# A nanobody against a CHC2-type zinc finger protein

The target was a CHC2-type zinc finger domain-containing protein from Pseudomonadota, and the sequence used may be just one domain of it.

Target sequence: MARIPDDELNRLKSEISVQRLAEAAGIELKRHGADLIGLCPFHDDHEPSLVISPKKNLWHCLGACQTGGSVIDWVMKREGISFRHAVERLRTDVSSLSR

Starting nanobody sequence: QVQLQESGGGLVQAGGSLRLSCAASGNTDYVDSLGWYRQAPGKEREFVAAITSSKVTAYADSVKGRFTISRDNAKNTVYLQMNSLKPEDTAVYYCASVLQDYWGQGTQVTVSS

Predicted structure:
């Protein structure tokens, strides 16, 4: 009960959209080829540096913060919370954030 | 595995230009986004520029207007055109994947005054 099963983690990473998380955060995304780009919410930037790959369901900042990852990493950084708390937050919100 | 090979470094006078190349080989699926980073002696490594496979770019403020990053997807190669070089640009320049922790060996750029 203290451990999170690997298949649960893989389900969250596959079923919850990074794009929808960014949109829920109020980030305007524009398509550029296979990617979506917008202003990174994790640093003060006048130029779009947030890159989302919908195909891989991953995000990263090209610029100053040099951070990225899965939907779990997004919640961890945005909320300032642990991996476990981020997973629990995502379990609670799956239906509203589903791809 | 991904291997990143930098080239094009050297000695140049202030105001001059250099063009760095970074060739990616191996399983290039892991090199969607590549960047250039630099480290001067006694300083922390700093971001210079990055580019995605769809050619979205980002630059550090200190190099905007002087450096241009580009890529040739068919060759899996990223270029950094460095113009109007200053002595403060002297550093080892590294190519690296932004999503993956793959790094090249570095290439020295020295700008003399």
């Amino acid at each position: 009960m203290a451990r999170i099963p690997d298949d649960e983690l893989n389900r969250l990473k596959s079923e919850i959209s990074v794009q929808r998380l960014a949109e829920a955060a109020g980030i305007e995304l524009k398509r550029h080829g296979a990617d979506l780009i917008g202003l990174c919410p994790f640093h003060d930037d006048h130029e779009p540096s947030l890159v989302i790959s919908p195909k891989k369901n991953l995000w990263h900042c090209l610029g100053a913060c040099q951070t990225g990852g899965s939907v779990i990493d997004w919640v961890m950084k945005r909320e300032g919370i642990s991996f476990r708390h981020a997973v629990e937050r995502l379990r609670t919100d799956v239906s509203s954030l589903s791809r | 595995q991904v291997q990143l090979q930098e080239s094009g470094g050297g000695l140049v006078q202030a105001g001059g230009s250099l063009r760095l190349s970074c060739a990616a080989s191996g399983n290039t699926d892991y090199v969607d986004s590549l960047g250039w980073y630099r480290q001067a002696p006694g300083k922390e490594r700093e971001f210079v520029a990055a580019i995605t496979s769809s050619k979205v770019t980002a630059y550090a403020d200190s190099v905007k207007g002087r450096f241009t990053i580009s890529r040739d997807n068919a060759k899996n190669t990223v270029y950094l055109q460095m113009n109007s070089l200053k002595p403060e640009d002297t550093a080892v320049y590294y190519c690296a994947s932004v999503l993956q922790d793959y790094w090249g060996q570095g290439t020295q750029v020295t700008v003399s005054s």

The site lay across the target's β-strands and adjoining loops, between H32 and Q66. At the start, the binder's framework F47 rested against the target's G63 and Q66, and in CDR3 its V98 met the target's H60. In CDR2, the binder's S54 lay against the target's H32, and its A50 and A58 against the target's L62. Numbering runs sequentially along each chain and follows no antibody scheme.

Every structure and binding effect described here was computed, and none was measured. Each mutant was made from the running best and compared with it.

## The loops around the target's H32, H60 and L62

The first mutant, S54R+V56I in CDR2, was predicted to bind more weakly. The binder's S54 had lain against the target's H32, with V56 grazing H32 and L62. The mutant could not be placed reliably on the target, so neither larger side chain could be singled out.

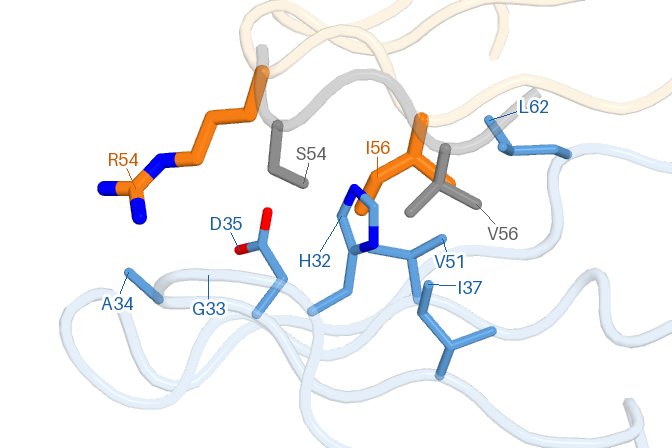
S54R+V56I near the target's H32, I37 and L62, with old side chains in gray, new ones in orange and target residues in blue. These views use one predicted model apiece and draw its polar contacts as dashes; the text counts only contacts that most of the models share.

V98L in CDR3 also underperformed in silico. Valine had sat against the target's H60. Leucine reaches farther and may have fitted less well, but the model gave no trustworthy complex to inspect.

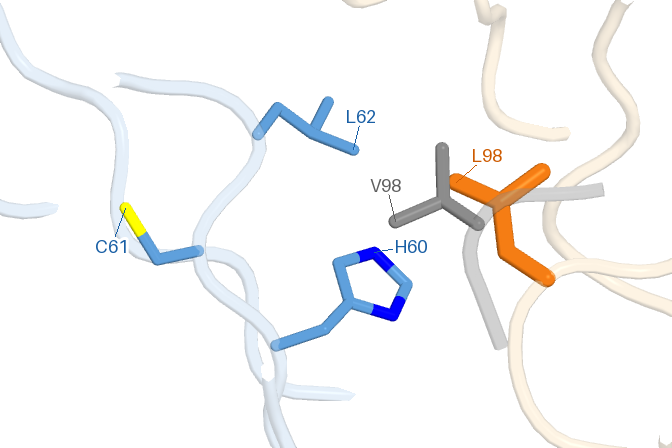
V98L beside the target's H60, C61 and L62.

With T52Y in CDR2, predicted affinity was lower. A threonine that only brushed the target's L62 became a bulky aromatic residue. The binding position was again uncertain, leaving crowding as no more than a guess.

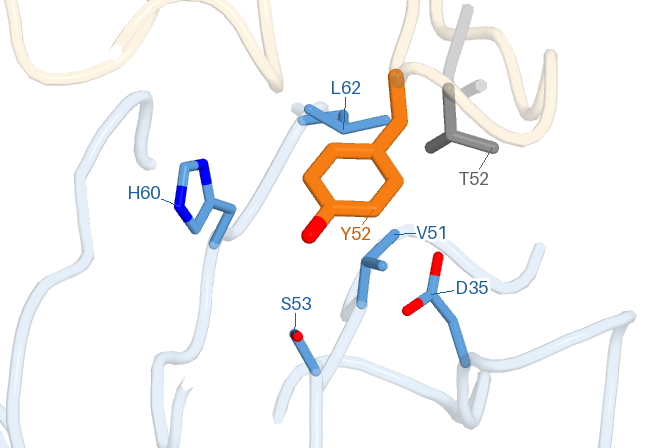
T52Y among the target's D35, V51, H60 and L62.

D29E in CDR1 left predicted binding about the same. Aspartate had made no lasting contact, and the longer glutamate just reached the target's K56, without forming a salt bridge. The binder's L99 also met the target's G68, but the starting design remained the running best.

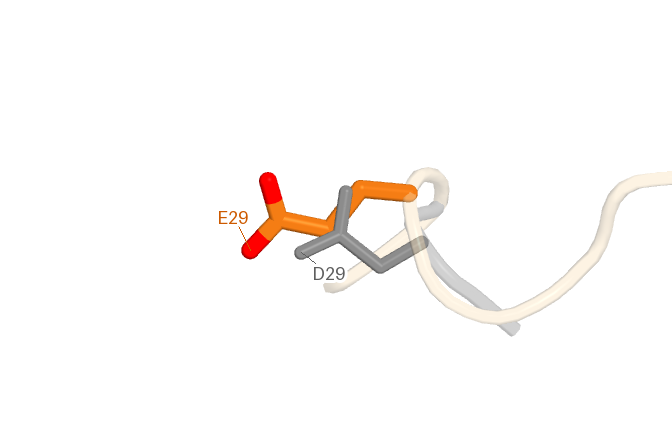
D29E, with no target residue close enough to be drawn.

S33L in CDR1 was predicted to impair binding. Serine had no stable partner on the target, and the leucine mutant had no dependable pose, so contacts could not explain the result.

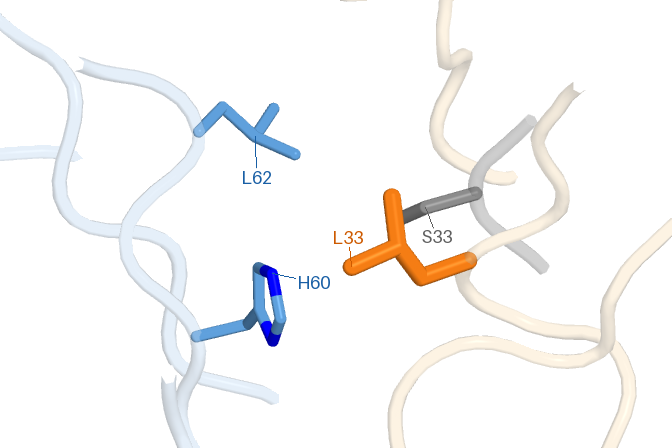
S33L near the target's H60 and L62.

## CDR3 on the strands and the neighboring loops

L99F in CDR3 outperformed the starting design in silico. Leucine had only skimmed the target's W59 and H60, whereas phenylalanine lay against the target's D35, V51, I52, S53, L58 and W59. A broad, flat ring can cover backbone and side chains together, which probably suited this strand surface. This mutant became the running best.

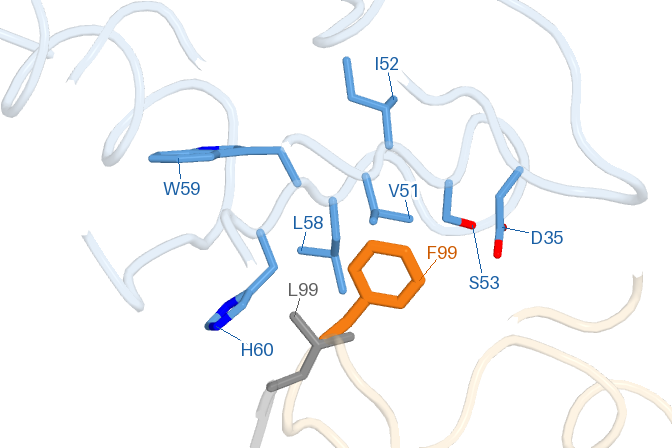
L99F with the target's V51, S53, L58, W59 and H60.

V98L was tried again on this background, and the predicted effect was negative. Valine now touched the target's L62, while leucine reached V51 and H60 as well. However, the binder's S33 lost a hydrogen bond to the target's D35, its F99 lost contact with D35, and its A50 left the target's L62. The longer side chain seemed to gain contacts at its neighbors' expense.

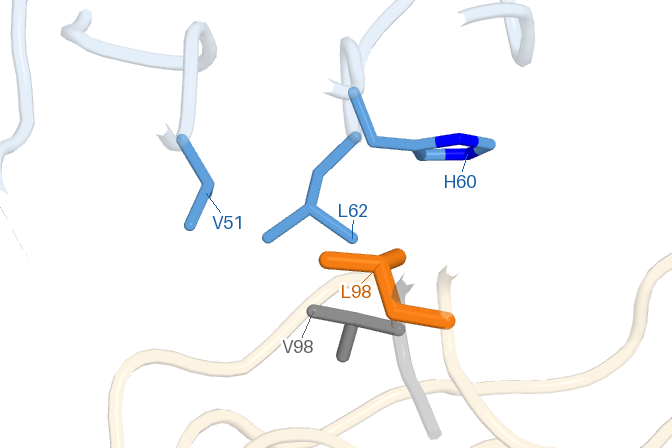
V98L against the target's V51, H60 and L62.

Y30D in CDR1 was predicted to improve binding. Tyrosine had made no lasting contact. Aspartate formed a salt bridge with the target's K55, and both rested against K56 and made a backbone hydrogen bond to it. Negative charge plausibly suited these adjacent lysines, and the swap was carried forward.

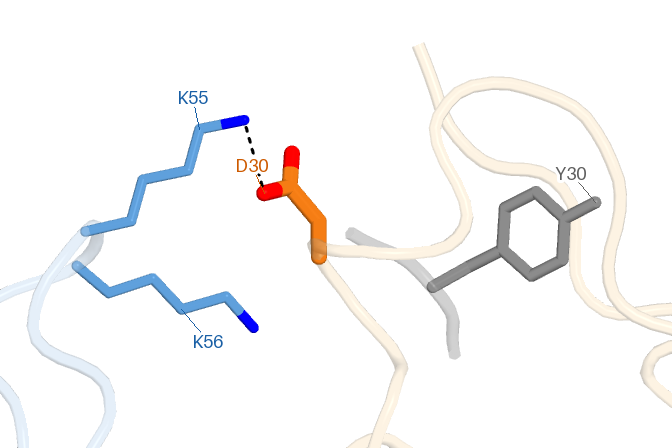
Y30D beside the target's K55 and K56, with the old binder laid onto the new pose.

For S53D in CDR2, predicted affinity was lower. The binder's serine had hydrogen-bonded to the backbone of the target's H32, but aspartate merely grazed H32, G33 and A34. The binder's D30, D32 and T52 also lost contacts with the target's K56, A34 and I37, respectively. A serine hydroxyl can donate a hydrogen bond and a charged carboxylate cannot, which may explain the loss.

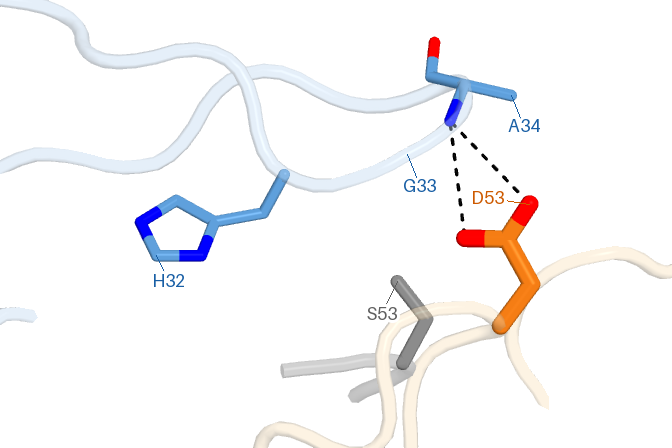
S53D next to the target's H32, G33 and A34.

D29S+F99L was predicted to bind far more weakly. Binder position 29 traded a faint touch on the target's A34 for one on K56. Leucine at 99 kept the target's H60 but left the rest of the ring's patch for T67 and G68. The pose shifted and, despite new contacts elsewhere, the binder's D30 lost its hold on the target's K55 and K56. Undoing the earlier L99F gain was the likelier cause, although both swaps came together.

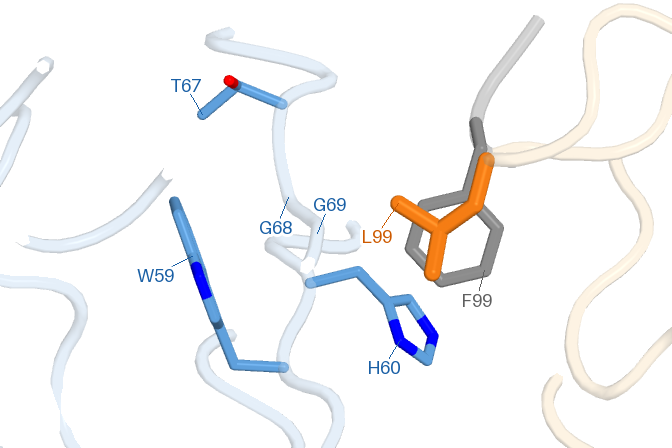
F99L near the target's H60, T67 and G68, with the old binder laid onto the new pose.

## CDR2 and the target's lysine loop

V56F+Q100E outperformed the running best in silico. In CDR2, valine had scarcely reached the target's P48, while phenylalanine covered H32, I37 and V51. In CDR3, glutamine had brushed the target's H60, while glutamate formed a salt bridge with K56.

The pose shifted too. The binder's D32 and K64 gained salt bridges with the target's K56 and E47, respectively, and its S54 bonded to the backbone of the target's H32. Losses included the salt bridge from the binder's D30 to the target's K55. Both a ring on a largely nonpolar patch and an acid beside a lysine made chemical sense, but their shares could not be separated. Both swaps were kept.

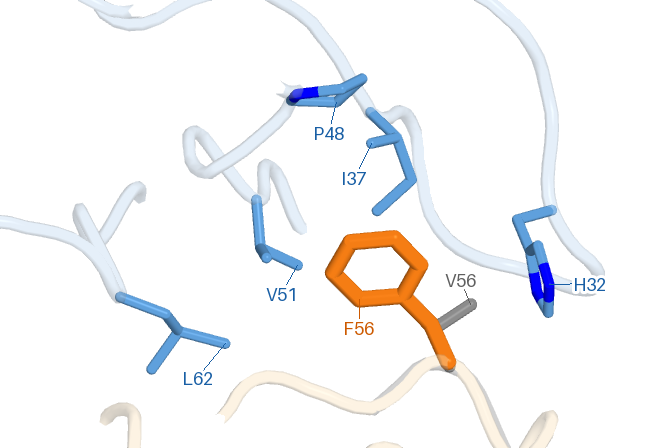
V56F with the target's H32, I37, P48 and V51, with the old binder laid onto the new pose.

The charge reversal E100K had a negative predicted effect. The salt bridge to the target's K56 gave way to a hydrogen bond with the backbone of the target's Q66. Other contacts were reshuffled, and the binder's F99 lost the target's V51. The result fitted a preference for an acid near the lysine loop.

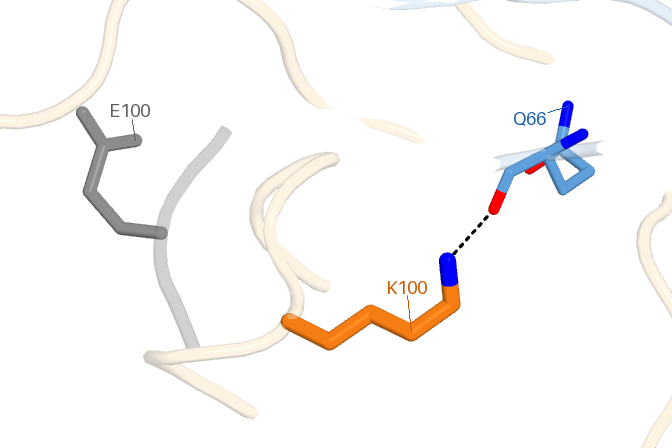
E100K beside the target's Q66, with the old binder laid onto the new pose.

D30R, another reversal, was predicted to bind more weakly. Aspartate had retained a backbone hydrogen bond to the target's K56, whereas arginine found no steady partner. The binder's D32 lost its salt bridge to K56 and came near the target's like-charged D35, and both F56 and F99 of the binder lost the target's V51. Positive charge facing the lysines may have unsettled the wider interface.

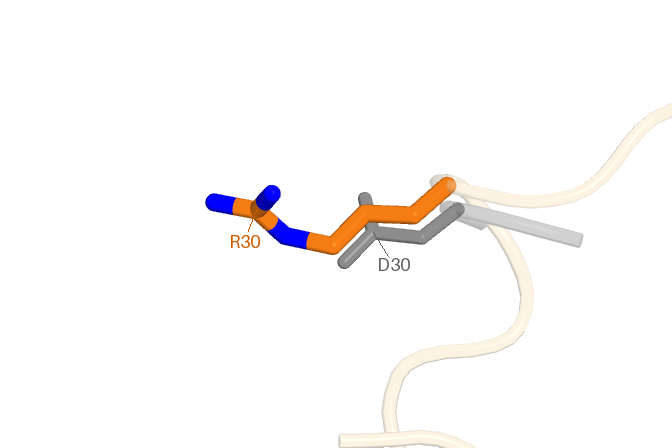
D30R, with the old binder laid onto the new pose and no target residue close enough to be drawn.

## The nonpolar surface and its rim

S33L was tried again, and this time predicted affinity was higher. Serine had only grazed the target's D35, while leucine settled against V51 and L62. The binder's D29 gained a salt bridge to the target's K55 and took over the backbone hydrogen bond to K56 from the binder's D30. The binder's D32 came to rest on K56, though its V98 lost the target's L62.

This mutant became the running best. Since the same swap had underperformed in silico on the starting design, the intervening changes had presumably positioned leucine where it could reach nonpolar partners.

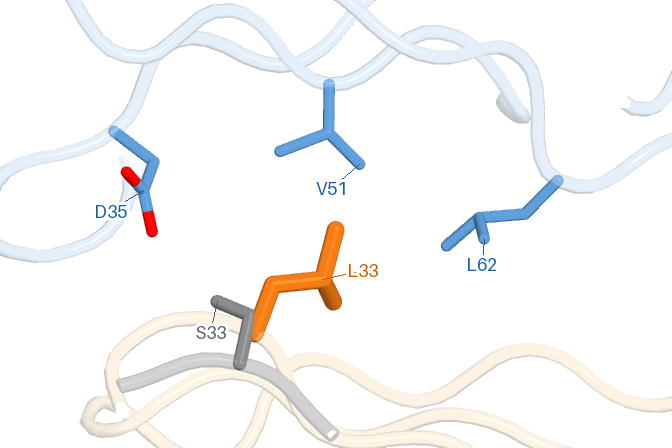
S33L among the target's D35, V51 and L62.

D29L+F99I was predicted to impair binding severely. Leucine at 29 lost both the salt bridge to the target's K55 and the hydrogen bond to K56. Of the ring's partners on the target (V51, S53, K56, L58, W59 and H60), isoleucine kept only L58. Either swap could have contributed, but greasiness alone did not reproduce phenylalanine's coverage.

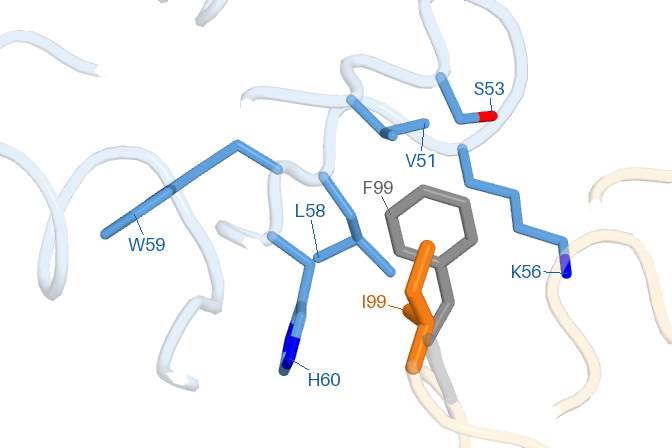
F99I with the target's V51, S53, K56, L58, W59 and H60.

With V98D, predicted affinity was far lower. Valine had pressed against the target's H60, which aspartate hardly reached. The binder's F47 and A50 lost the target's L62, its D29 lost the salt bridge to the target's K55, and its D32 approached the target's acidic D35. A charge is costly to shield from water without a partner, which probably mattered here.

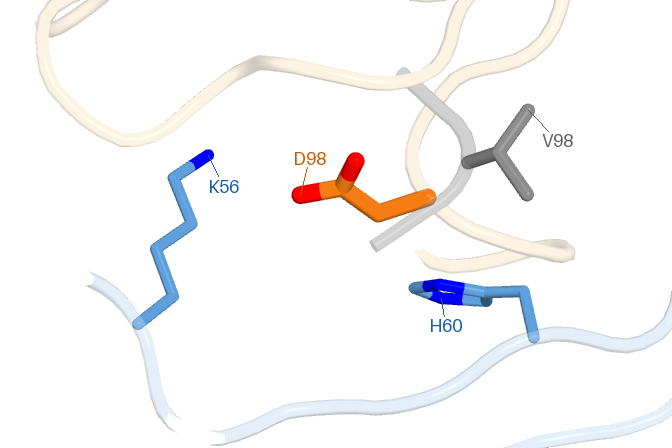
V98D near the target's K56 and H60.

S54T+F99A underperformed in silico by a wide margin. Threonine lost serine's bond to the backbone of the target's H32, but still hydrogen-bonded to that residue and added contacts with the target's D35 and G33. Alanine gave up the ring's whole patch except for a faint touch on the target's L58. Losing the ring was the more plausible cause, though S54T was never tested alone.

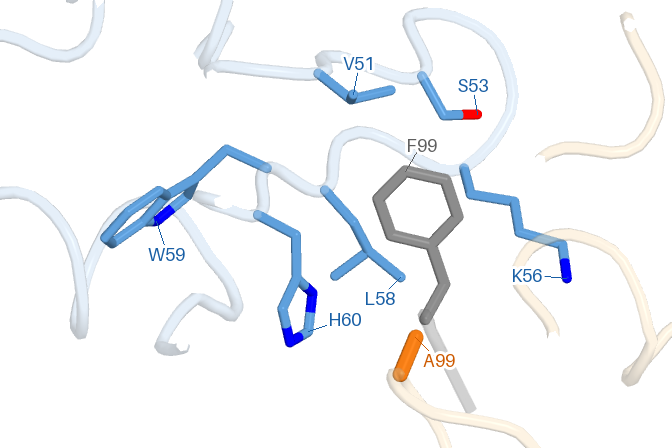
F99A with the target's V51, S53, L58, W59 and H60.

D29S alone made essentially no difference to predicted binding, and the running best stayed. Serine kept the backbone hydrogen bond to the target's K56 but lost the salt bridge to K55, and the binder's F99 lost the target's V51. That salt bridge therefore seemed dispensable. The result also pointed to F99L as the main liability in D29S+F99L, albeit on a different background.

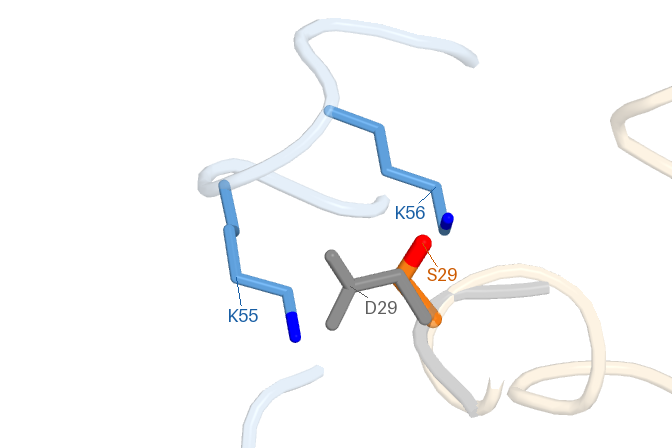
D29S beside the target's K55 and K56.

## The whole interface

The best design carried Y30D+S33L+V56F+L99F+Q100E. It was predicted to bind far more tightly than the starting nanobody, and its interface was modelled with confidence.

Final sequence: QVQLQESGGGLVQAGGSLRLSCAASGNTDDVDLLGWYRQAPGKEREFVAAITSSKFTAYADSVKGRFTISRDNAKNTVYLQMNSLKPEDTAVYYCASVFEDYWGQGTQVTVSS

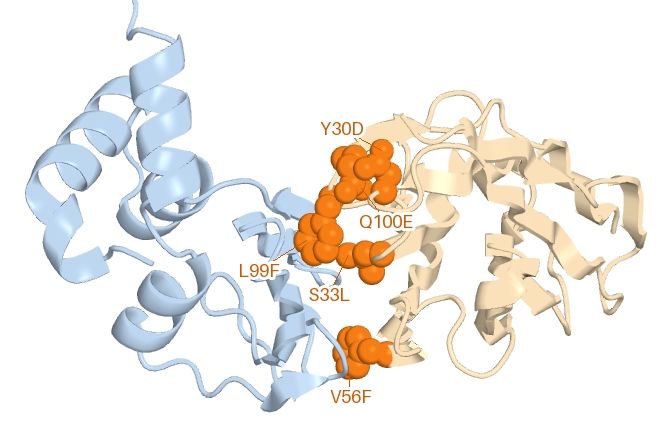
The final complex, with the target in pale blue, the binder in pale orange and side chains that differ from the start as orange spheres.

Above all, the predictions favored an aromatic ring at binder position 99, spread over the target's V51, S53, K56 and L58 to H60. Around it they favored a compact valine at 98 against the target's H60 and, once the other swaps were present, leucine at 33 against V51 and L62. The binder's F47, A50 and A58 also covered the target's L62. Phenylalanine at 56 lay over the target's H32, I37, P48 and V51, although its benefit was seen only together with Q100E.

At the rim, the predictions favored acids at binder positions 30 and 100, near the target's K55 and K56, even though D30 ended without a steady contact of its own. Position 29 tolerated serine. In CDR2 the binder's serines at 53 and 54 were retained, with S54 hydrogen-bonding to the target's H32, and the framework's K64 paired with the target's E47.

The predictions argued against aliphatic residues at binder position 99, leucine or aspartate at 98, aspartate at 53, and positive charge at 30 or 100. Tyrosine at 52 was also disfavored, though it was tested only on the starting design.